Fitting a nanobody to copper resistance protein C

The surface in question on copper resistance protein C, from Enterobacterales, poses a problem of mixed chemistry. Greasy side chains sit among acidic and basic ones on a patch of strands and loops, and a binder has to cover the former without stranding the latter away from water.

The target, possibly one domain of the full protein, is: MNKRKHQKVITLDFSEGIELAFSKVKVTDKEGKEITVGKLSLDPVNNTKLLLPLEGELAEGNYSVDWSVVSVDGHKTKGSYQFSVK

The starting binder, a 121-residue nanobody, is: DVQLQESGGGSVQAGGSLTLSCTASGLVSRLLRMGWYRQAPGKERELIATIFRGGKIMYKDSVQGRFIITRDNTGDNTKSTVTLQMNRLKPEDTAVYYCNTISSVYNGQTWGQGTRVTVSS

Predicted complex (target, then binder):
């Protein structure tokens, strides 16, 4: 057993339940290139938590997460945040 | 929480129409939205149409313009009924259709038993 891989998952926590079907999350690098990501999903027991698996390891650098969600009461919101990989 | 009674469904040729109905009873004053999911053979269940408490309606792109969700707006606070009018049906609309509700009282969903719709070419 010589394989090790740490698959990271981006987690977004909201104050209300989320309608996955009308919600989107994307990840871009510093130059604006969209990073290939896994399938957006909800936590199985907590519909306020979105999970976005990252496909493979990210190169060193800064990344932006842009999100647009619809809550279960129909309210649309959007935002962004950044993170770094060292 | 609520109990759901679904009706409608069946078989139709491509281009035809069907109407599905779902009546929620019980604690309906707490419903945040009612909607329809469907699950085609070999596919994941997907939300296709929803109507929120405030009247806002959203559709998945694949049914936009062909499916119409409406809600009974009489004054009966003990029941809430939504209807899904499905027009210009295609074979790819073949699926089991589920009524689904989300309530503010609980952090969960309530599902109907499912209604089979078959569209033949």
């Amino acid at each position: 057993m010589n394989k090790r891989k740490h698959q990271k998952v981006i987690t977004l926590d909201f104050s209300e339940g989320i309608e996955l079907a009308f919600s989107k999350v994307k990840v871009t690098d510093k130059e604006g290139k969209e990073i290939t990501v896994g399938k957006l999903s909800l936590d199985p027991v907590n519909n306020t938590k979105l999970l976005l698996p990252l496909e493979g390891e990210l190169a060193e650098g800064n990344y932006s997460v842009d999100w647009s969600v619809v809550s279960v009461d129909g309210h649309k919101t959007k935002g962004s945040y950044q993170f770094s990989v060292k | 929480d609520v109990q759901l009674q679904e009706s409608g469904g069946g078989s139709v040729q491509a281009g035809g129409s069907l109407t599905l109905s779902c009546t929620a009873s019980g604690l309906v004053s707490r419903l945040l939205r009612m909607g329809w999911y469907r699950q085609a053979p070999g596919k994941e269940r997907e939300l296709i149409a929803t109507i929120f408490r405030g009247g806002k309606i959203m559709y998945k792109d694949s049914v936009q313009g062909r499916f119409i969700i409406t809600r009974d707006n009489t004054g009966d606070n003990t029941k809430s009924t939504v209807t899904l009018q499905m027009n210009r049906l295609k074979p790819e609309d073949t699926a089991v259709y589920y009524c689904n509700t989300i309530s503010s009282v609980y952090n969960g969903q309530t599902w109907g038993q499912g209604t089979r719709v078959t569209v033949s070419s």

Every structure and outcome here is computed by a prediction model, and none is measured in an assay. Residues are numbered sequentially along each chain, with no antibody numbering scheme. Each design is made from and compared with the best so far, called the reference. At first that is the starting nanobody, which the model cannot place on the target with confidence.

Would p.Phe52Ile, in the binder's CDR2 loop, help or hurt the interaction? It is predicted to hurt. A flat aromatic ring gives way to a smaller, branched side chain, but neither version docks convincingly, so contacts cannot explain the drop.

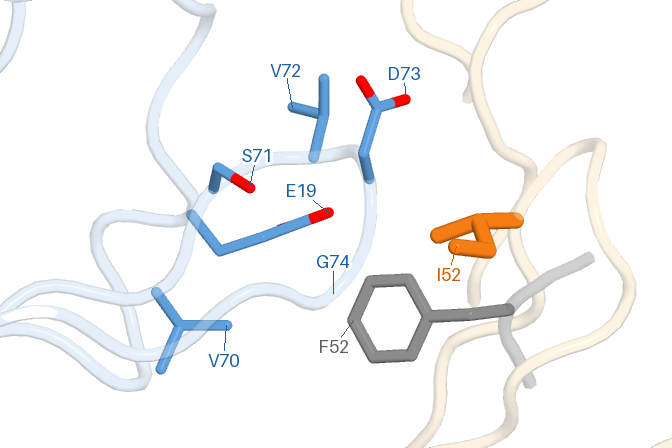
The binder's p.Phe52Ile near target Glu19 and Val70 to Gly74, with the old side chain gray, the new one orange and target residues blue. Here and below, any dashes link polar atoms that lie close in one sampled model; the text counts only contacts that most of the models share.

Would combining p.Leu32Ile and p.Arg33Tyr in CDR1 with p.Phe52His be a step backward? Yes, predicted binding worsens. The binder loses a positive charge and gains a more polar ring at 52. Its placement stays uncertain, and no single mutation can take the blame.

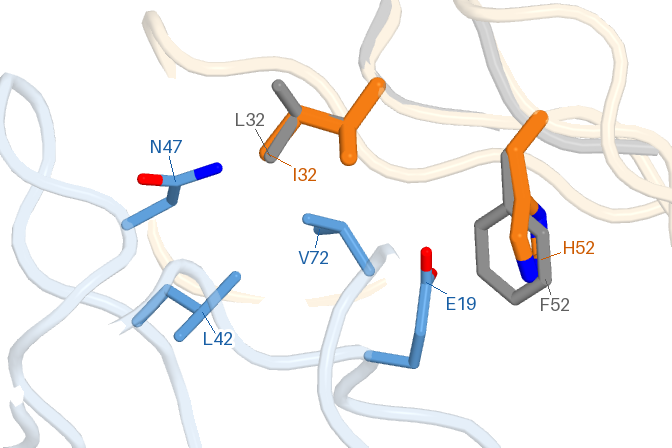
The mutations p.Phe52His and p.Leu32Ile near target Glu19, Leu42, Asn47 and Val72, with the old binder laid onto the new pose.

How would you describe the impact of p.Phe52Leu on binding? Negative, the model says. Leucine keeps the position greasy, yet it fares worse, as isoleucine does. The ring itself may matter, though there is no reliable pose to confirm it.

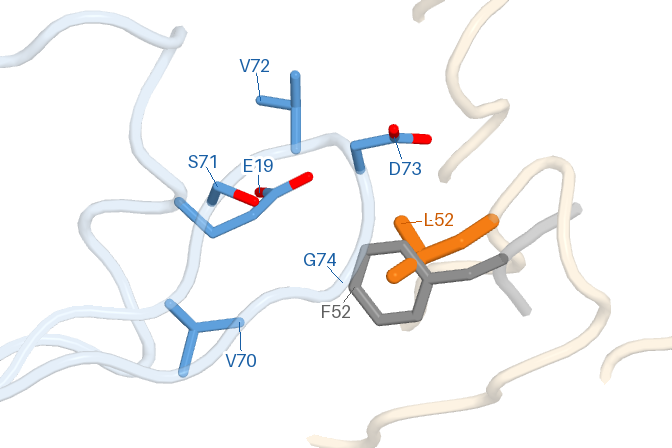
The mutation p.Phe52Leu near target Glu19 and Val70 to Gly74.

What would you expect from p.Arg33Pro? Expect weaker binding, likely. Proline removes a long, charged side chain and constrains the CDR1 backbone. With the complex still ill defined, either could be responsible.

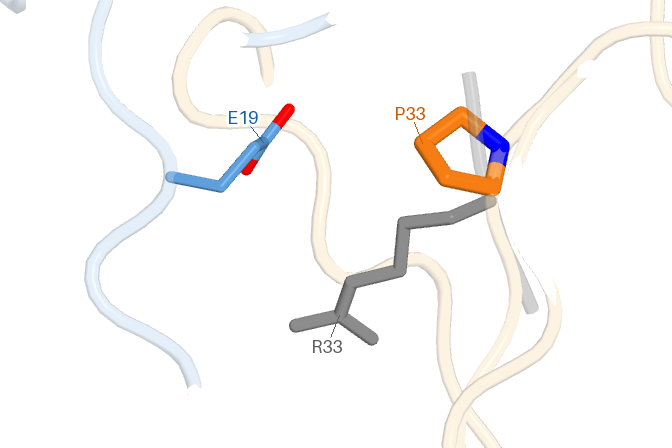
The mutation p.Arg33Pro near target Glu19, with the old binder laid onto the new pose.

Does p.Arg33Gly help or hurt? It hurts in the prediction, again with no settled pose. Glycine loosens a backbone where proline stiffens it, so the shared loss of arginine is the simpler explanation. The starting nanobody remains the reference.

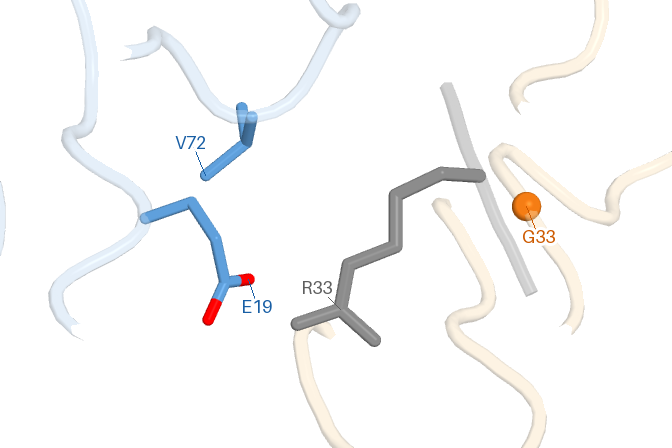
The mutation p.Arg33Gly near target Glu19 and Val72.

Would p.Thr50Pro, in CDR2, set the binder back? No, it is a predicted step forward. A credible pose now appears, with Pro50 resting against the target's Phe22. Proline's nonpolar ring plausibly suits that aromatic neighbor better than threonine's hydroxyl does, and it may also steady the backbone. In this pose the binder's Arg33 forms a salt bridge with target Glu19, which suggests why removing it is costly. This design becomes the reference.

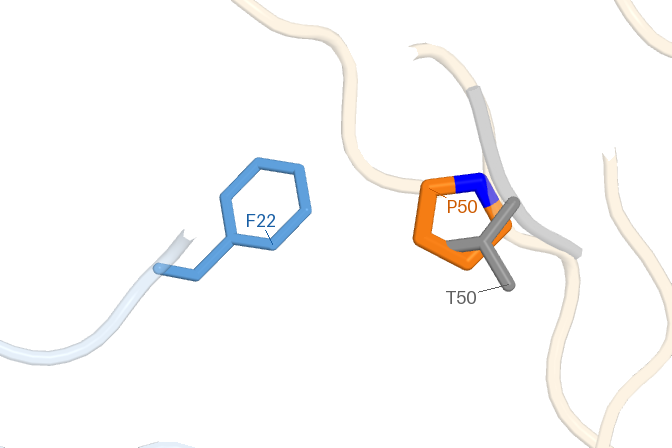
The mutation p.Thr50Pro beside target Phe22.

What is the impact of p.Arg33Pro, p.Pro50Thr and p.Tyr59Arg together? Strongly negative, by the model's reckoning. The mutations remove the charge that pairs with target Glu19, the proline that meets Phe22 and a tyrosine that only grazes Phe22. The pose dissolves. The first two choices have each fared poorly already, so this says little about Arg59.

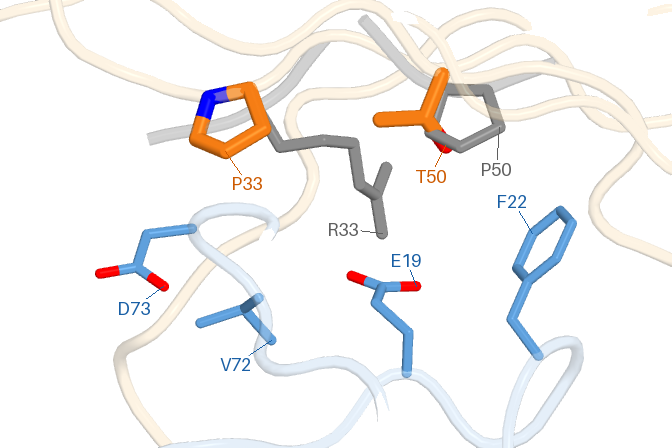
The mutations p.Arg33Pro and p.Pro50Thr near target Glu19, Phe22, Val72 and Asp73, with the variant laid onto the earlier design's pose.

What should we expect if p.Met58Leu is applied to CDR2? Roughly unchanged binding is the prediction. Methionine lies against the target's Phe22, Val70 and Lys76. Leucine keeps the first two and loses the lysine, while the binder's Leu47 picks up target Ala21. The two similarly sized hydrophobic residues seem interchangeable here, and the reference keeps Met58.

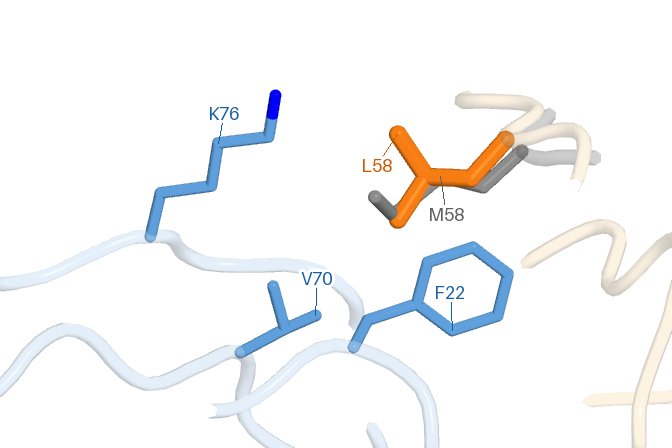
The mutation p.Met58Leu among target Phe22, Val70 and Lys76.

Would p.Pro50Arg help or hurt? It is computed to hurt badly. A compact ring touching target Phe22 becomes a long, charged chain, and the model can no longer place the binder. Given that threonine also trails proline, this spot probably favors something small and nonpolar, or proline's particular backbone shape.

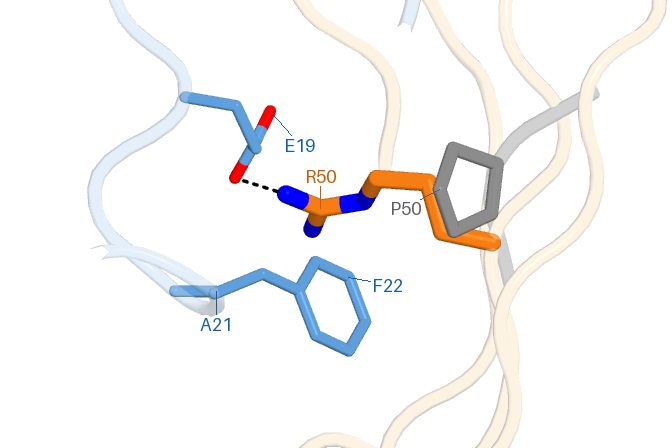
The mutation p.Pro50Arg near target Glu19, Ala21 and Phe22.

Is p.Tyr59Trp a step backward? Yes, modelled binding weakens. The binder's Tyr59 only brushes target Phe22, yet with the larger tryptophan the docking becomes uncertain. So faint a contact does not explain the loss. The reference still differs from the start only by Pro50.

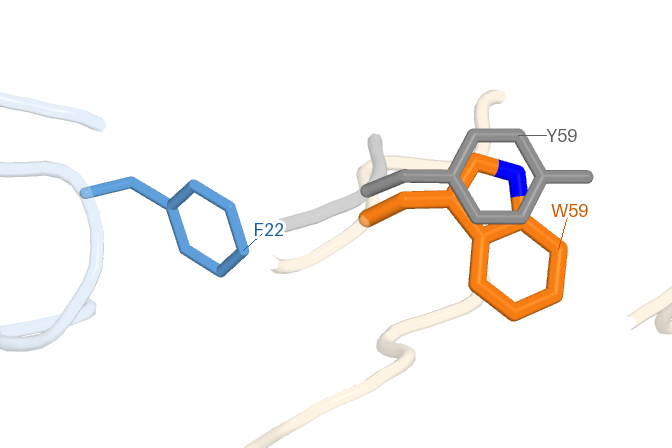
The mutation p.Tyr59Trp near target Phe22.

How do p.Lys56Arg, p.Met58Leu and p.Gly108Arg jointly affect binding? Positively, most likely, according to the model. In CDR2, Arg56 keeps the lysine's hydrogen bond to the backbone of target Gly74 and adds packing against Gly74 and Lys76, although it too puts a positive charge near Lys76. Leu58 again covers Phe22 and Val70 but not Lys76, and position 108 in CDR3 makes no lasting contact before or after. Since Leu58 alone changes little, arginine's broad, flat tip at 56 is a tempting explanation, but nothing isolates it. All three mutations enter the reference.

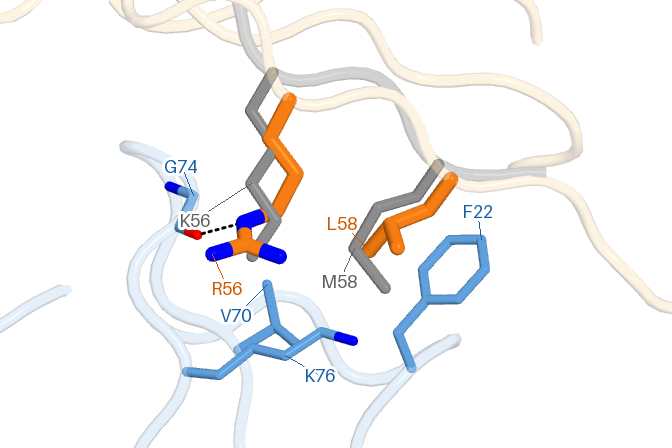
The mutations p.Met58Leu and p.Lys56Arg beside target Phe22, Val70, Gly74 and Lys76.

What would you expect from p.Arg33Lys, p.Phe52Tyr and p.Leu58Thr in one design? Much weaker predicted binding. In the reference, Arg33 pairs with target Glu19, Phe52 lies across Glu19, Val72, Asp73 and Gly74, and Leu58 covers Phe22 and Val70. With the charge reshaped, a hydroxyl added to the ring and the leucine made smaller and more polar, no dependable pose survives. The three effects cannot be separated here.

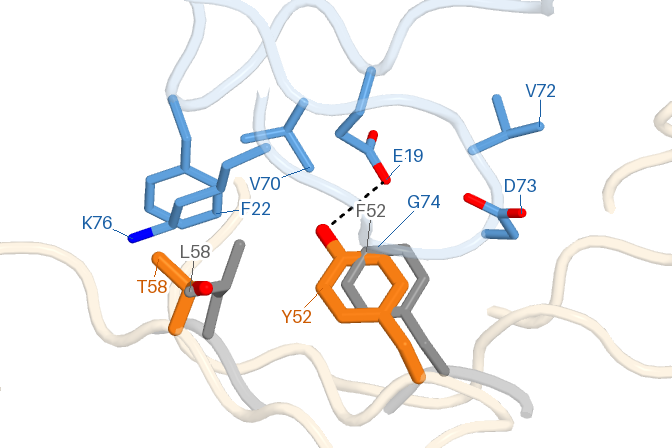
The mutations p.Phe52Tyr and p.Leu58Thr near target Glu19, Phe22, Val70, Val72 to Gly74 and Lys76.

Does p.Leu58Phe help or hurt the interaction? The model says it hurts a great deal. Leucine's fit against target Phe22 and Val70 gives way to an unresolved complex. Being hydrophobic is apparently not enough: the space that accepts methionine or leucine may be too tight for a rigid ring.

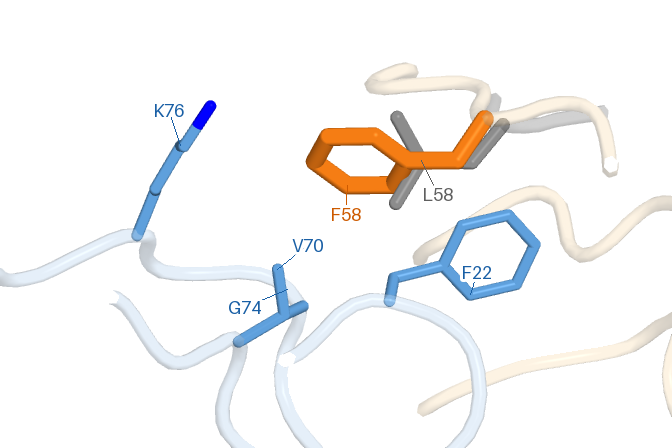
The mutation p.Leu58Phe near target Phe22, Val70, Gly74 and Lys76.

Would p.Asn107His, in CDR3, be a step backward? No, the prediction moves forward. Asparagine only skims the target's Gly17, Asn47 and Val72, whereas histidine hydrogen bonds to Asn47 and presses against both Asn47 and Val72. A ring with polar nitrogens seems well matched to a spot where an amide adjoins a greasy side chain. Elsewhere, the binder's Leu47 gains contact with Ala21, and Phe52 with Val70. His107 joins the reference.

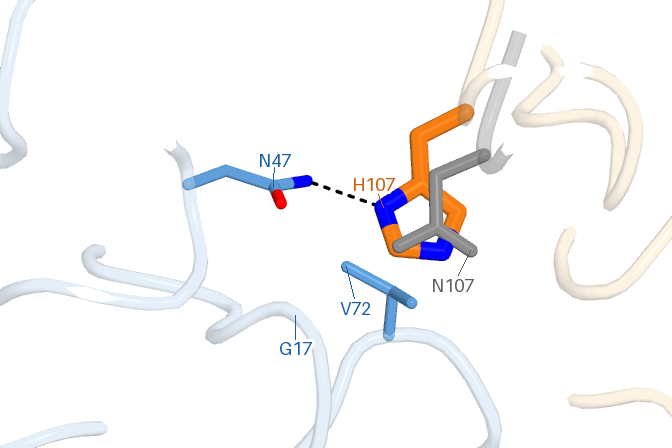
The mutation p.Asn107His beside target Gly17, Asn47 and Val72.

How would you describe the impact of p.Leu32Val, p.Phe52Ile and p.Leu58Val together? Sharply negative in the model. Leu32 normally touches target Val72 and Asp73, Phe52 spans Glu19, Val70 and Val72 to Gly74, and Leu58 meets Phe22 and Val70. Each replacement is smaller and branches close to the backbone, and the binder loses its defined position. Together they may simply fall short of the target's surface.

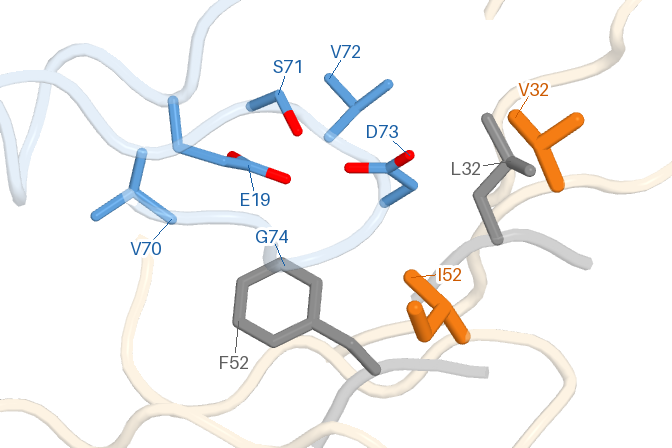
The mutations p.Phe52Ile and p.Leu32Val near target Glu19 and Val70 to Gly74.

What would you expect if p.Phe52Asn were applied? Far weaker binding is predicted. Asparagine touches target Asp73 and hydrogen bonds to its backbone, but gives up the ring's contacts with Glu19, Val70, Val72 and Gly74. The binder's Leu32 also lets go of Asp73, Leu47 leaves Ala21, and Arg56 shifts its packing from Lys76 toward Gly74. One new hydrogen bond seems a poor trade for so much covered surface.

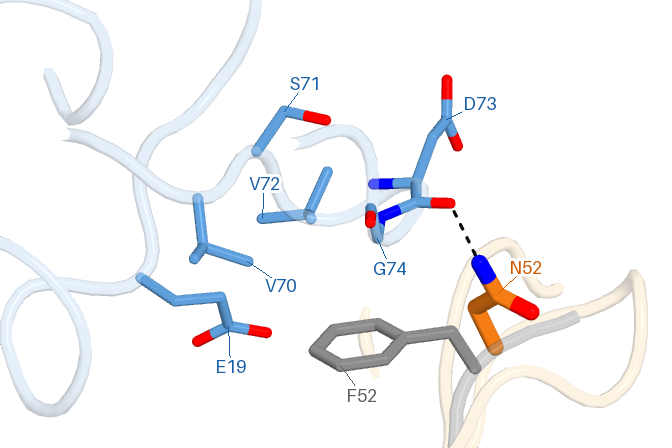
The mutation p.Phe52Asn beside target Glu19 and Val70 to Gly74.

Would p.Leu58Gln help or hurt? It hurts considerably in the prediction. Glutamine still reaches target Phe22 but loses Val70. It is close to methionine in size, so the likely trouble is its polar amide in a greasy spot. The reference keeps Leu58.

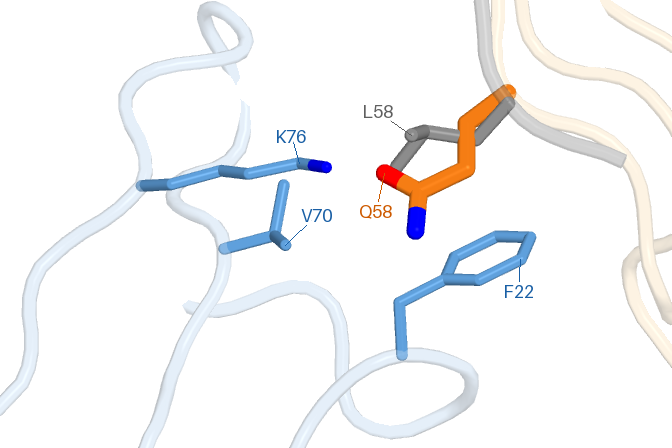
The mutation p.Leu58Gln among target Phe22, Val70 and Lys76.

Is p.Phe52Tyr on its own a step backward? No, predicted binding improves. Tyrosine preserves the ring's packing on target Val70, Val72, Asp73 and Gly74, and turns a simple touch with Glu19 into a hydrogen bond. Unlike asparagine, it adds a polar partner while keeping the coverage. This suggests that the earlier triple containing Tyr52 suffers from Lys33, Thr58 or the combination, although that design also lacks His107. Tyr52 is carried forward.

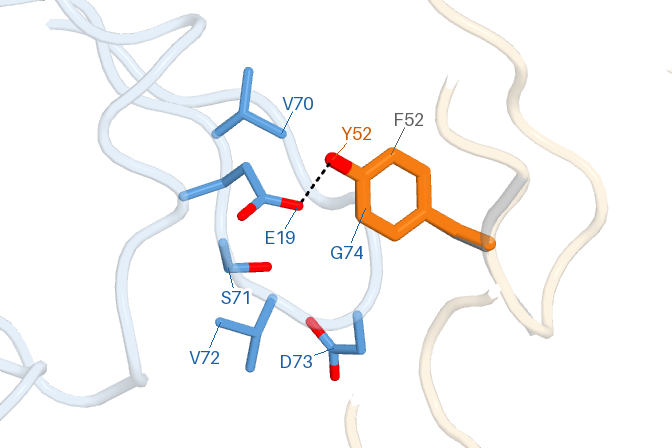
The mutation p.Phe52Tyr beside target Glu19 and Val70 to Gly74.

That design is the best overall, carrying p.Thr50Pro, p.Phe52Tyr, p.Lys56Arg, p.Met58Leu, p.Asn107His and p.Gly108Arg. Its predicted binding is far better than the starting nanobody's, though the model is only moderately confident of the interface.

Its sequence is: DVQLQESGGGSVQAGGSLTLSCTASGLVSRLLRMGWYRQAPGKERELIAPIYRGGRILYKDSVQGRFIITRDNTGDNTKSTVTLQMNRLKPEDTAVYYCNTISSVYHRQTWGQGTRVTVSS

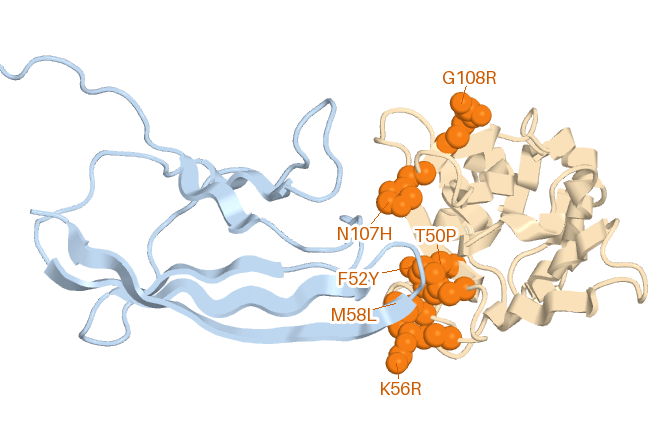
The whole final complex, with the target pale blue, the binder pale orange and side chains that differ from the start as orange spheres.

For this target, the predictions favor close cover of Phe22, Val70 and Val72, with polar partners around them. On the binder, that means proline at 50 against Phe22, leucine or methionine at 58 across Phe22 and Val70, and an aromatic ring at 52, preferably tyrosine, which can also hydrogen bond to Glu19. Arginine at 33 supplies the salt bridge to that glutamate, histidine at 107 engages Asn47 and Val72, and arginine at 56 bonds to the Gly74 backbone, though its advantage over lysine is never tested alone.

The binder's Leu32 and Ile102 add cover on Val72, while framework Leu47 lies against Glu19, Ala21 and Phe22, and framework Glu44 pairs with target Lys39. None of these four is mutated by itself, so their importance is inferred from the model's contacts. The predictions argue against removing Arg33, putting threonine or arginine at 50, trading the ring at 52 for an aliphatic or small polar side chain, placing a bulky ring or an amide at 58, and enlarging Tyr59 to tryptophan.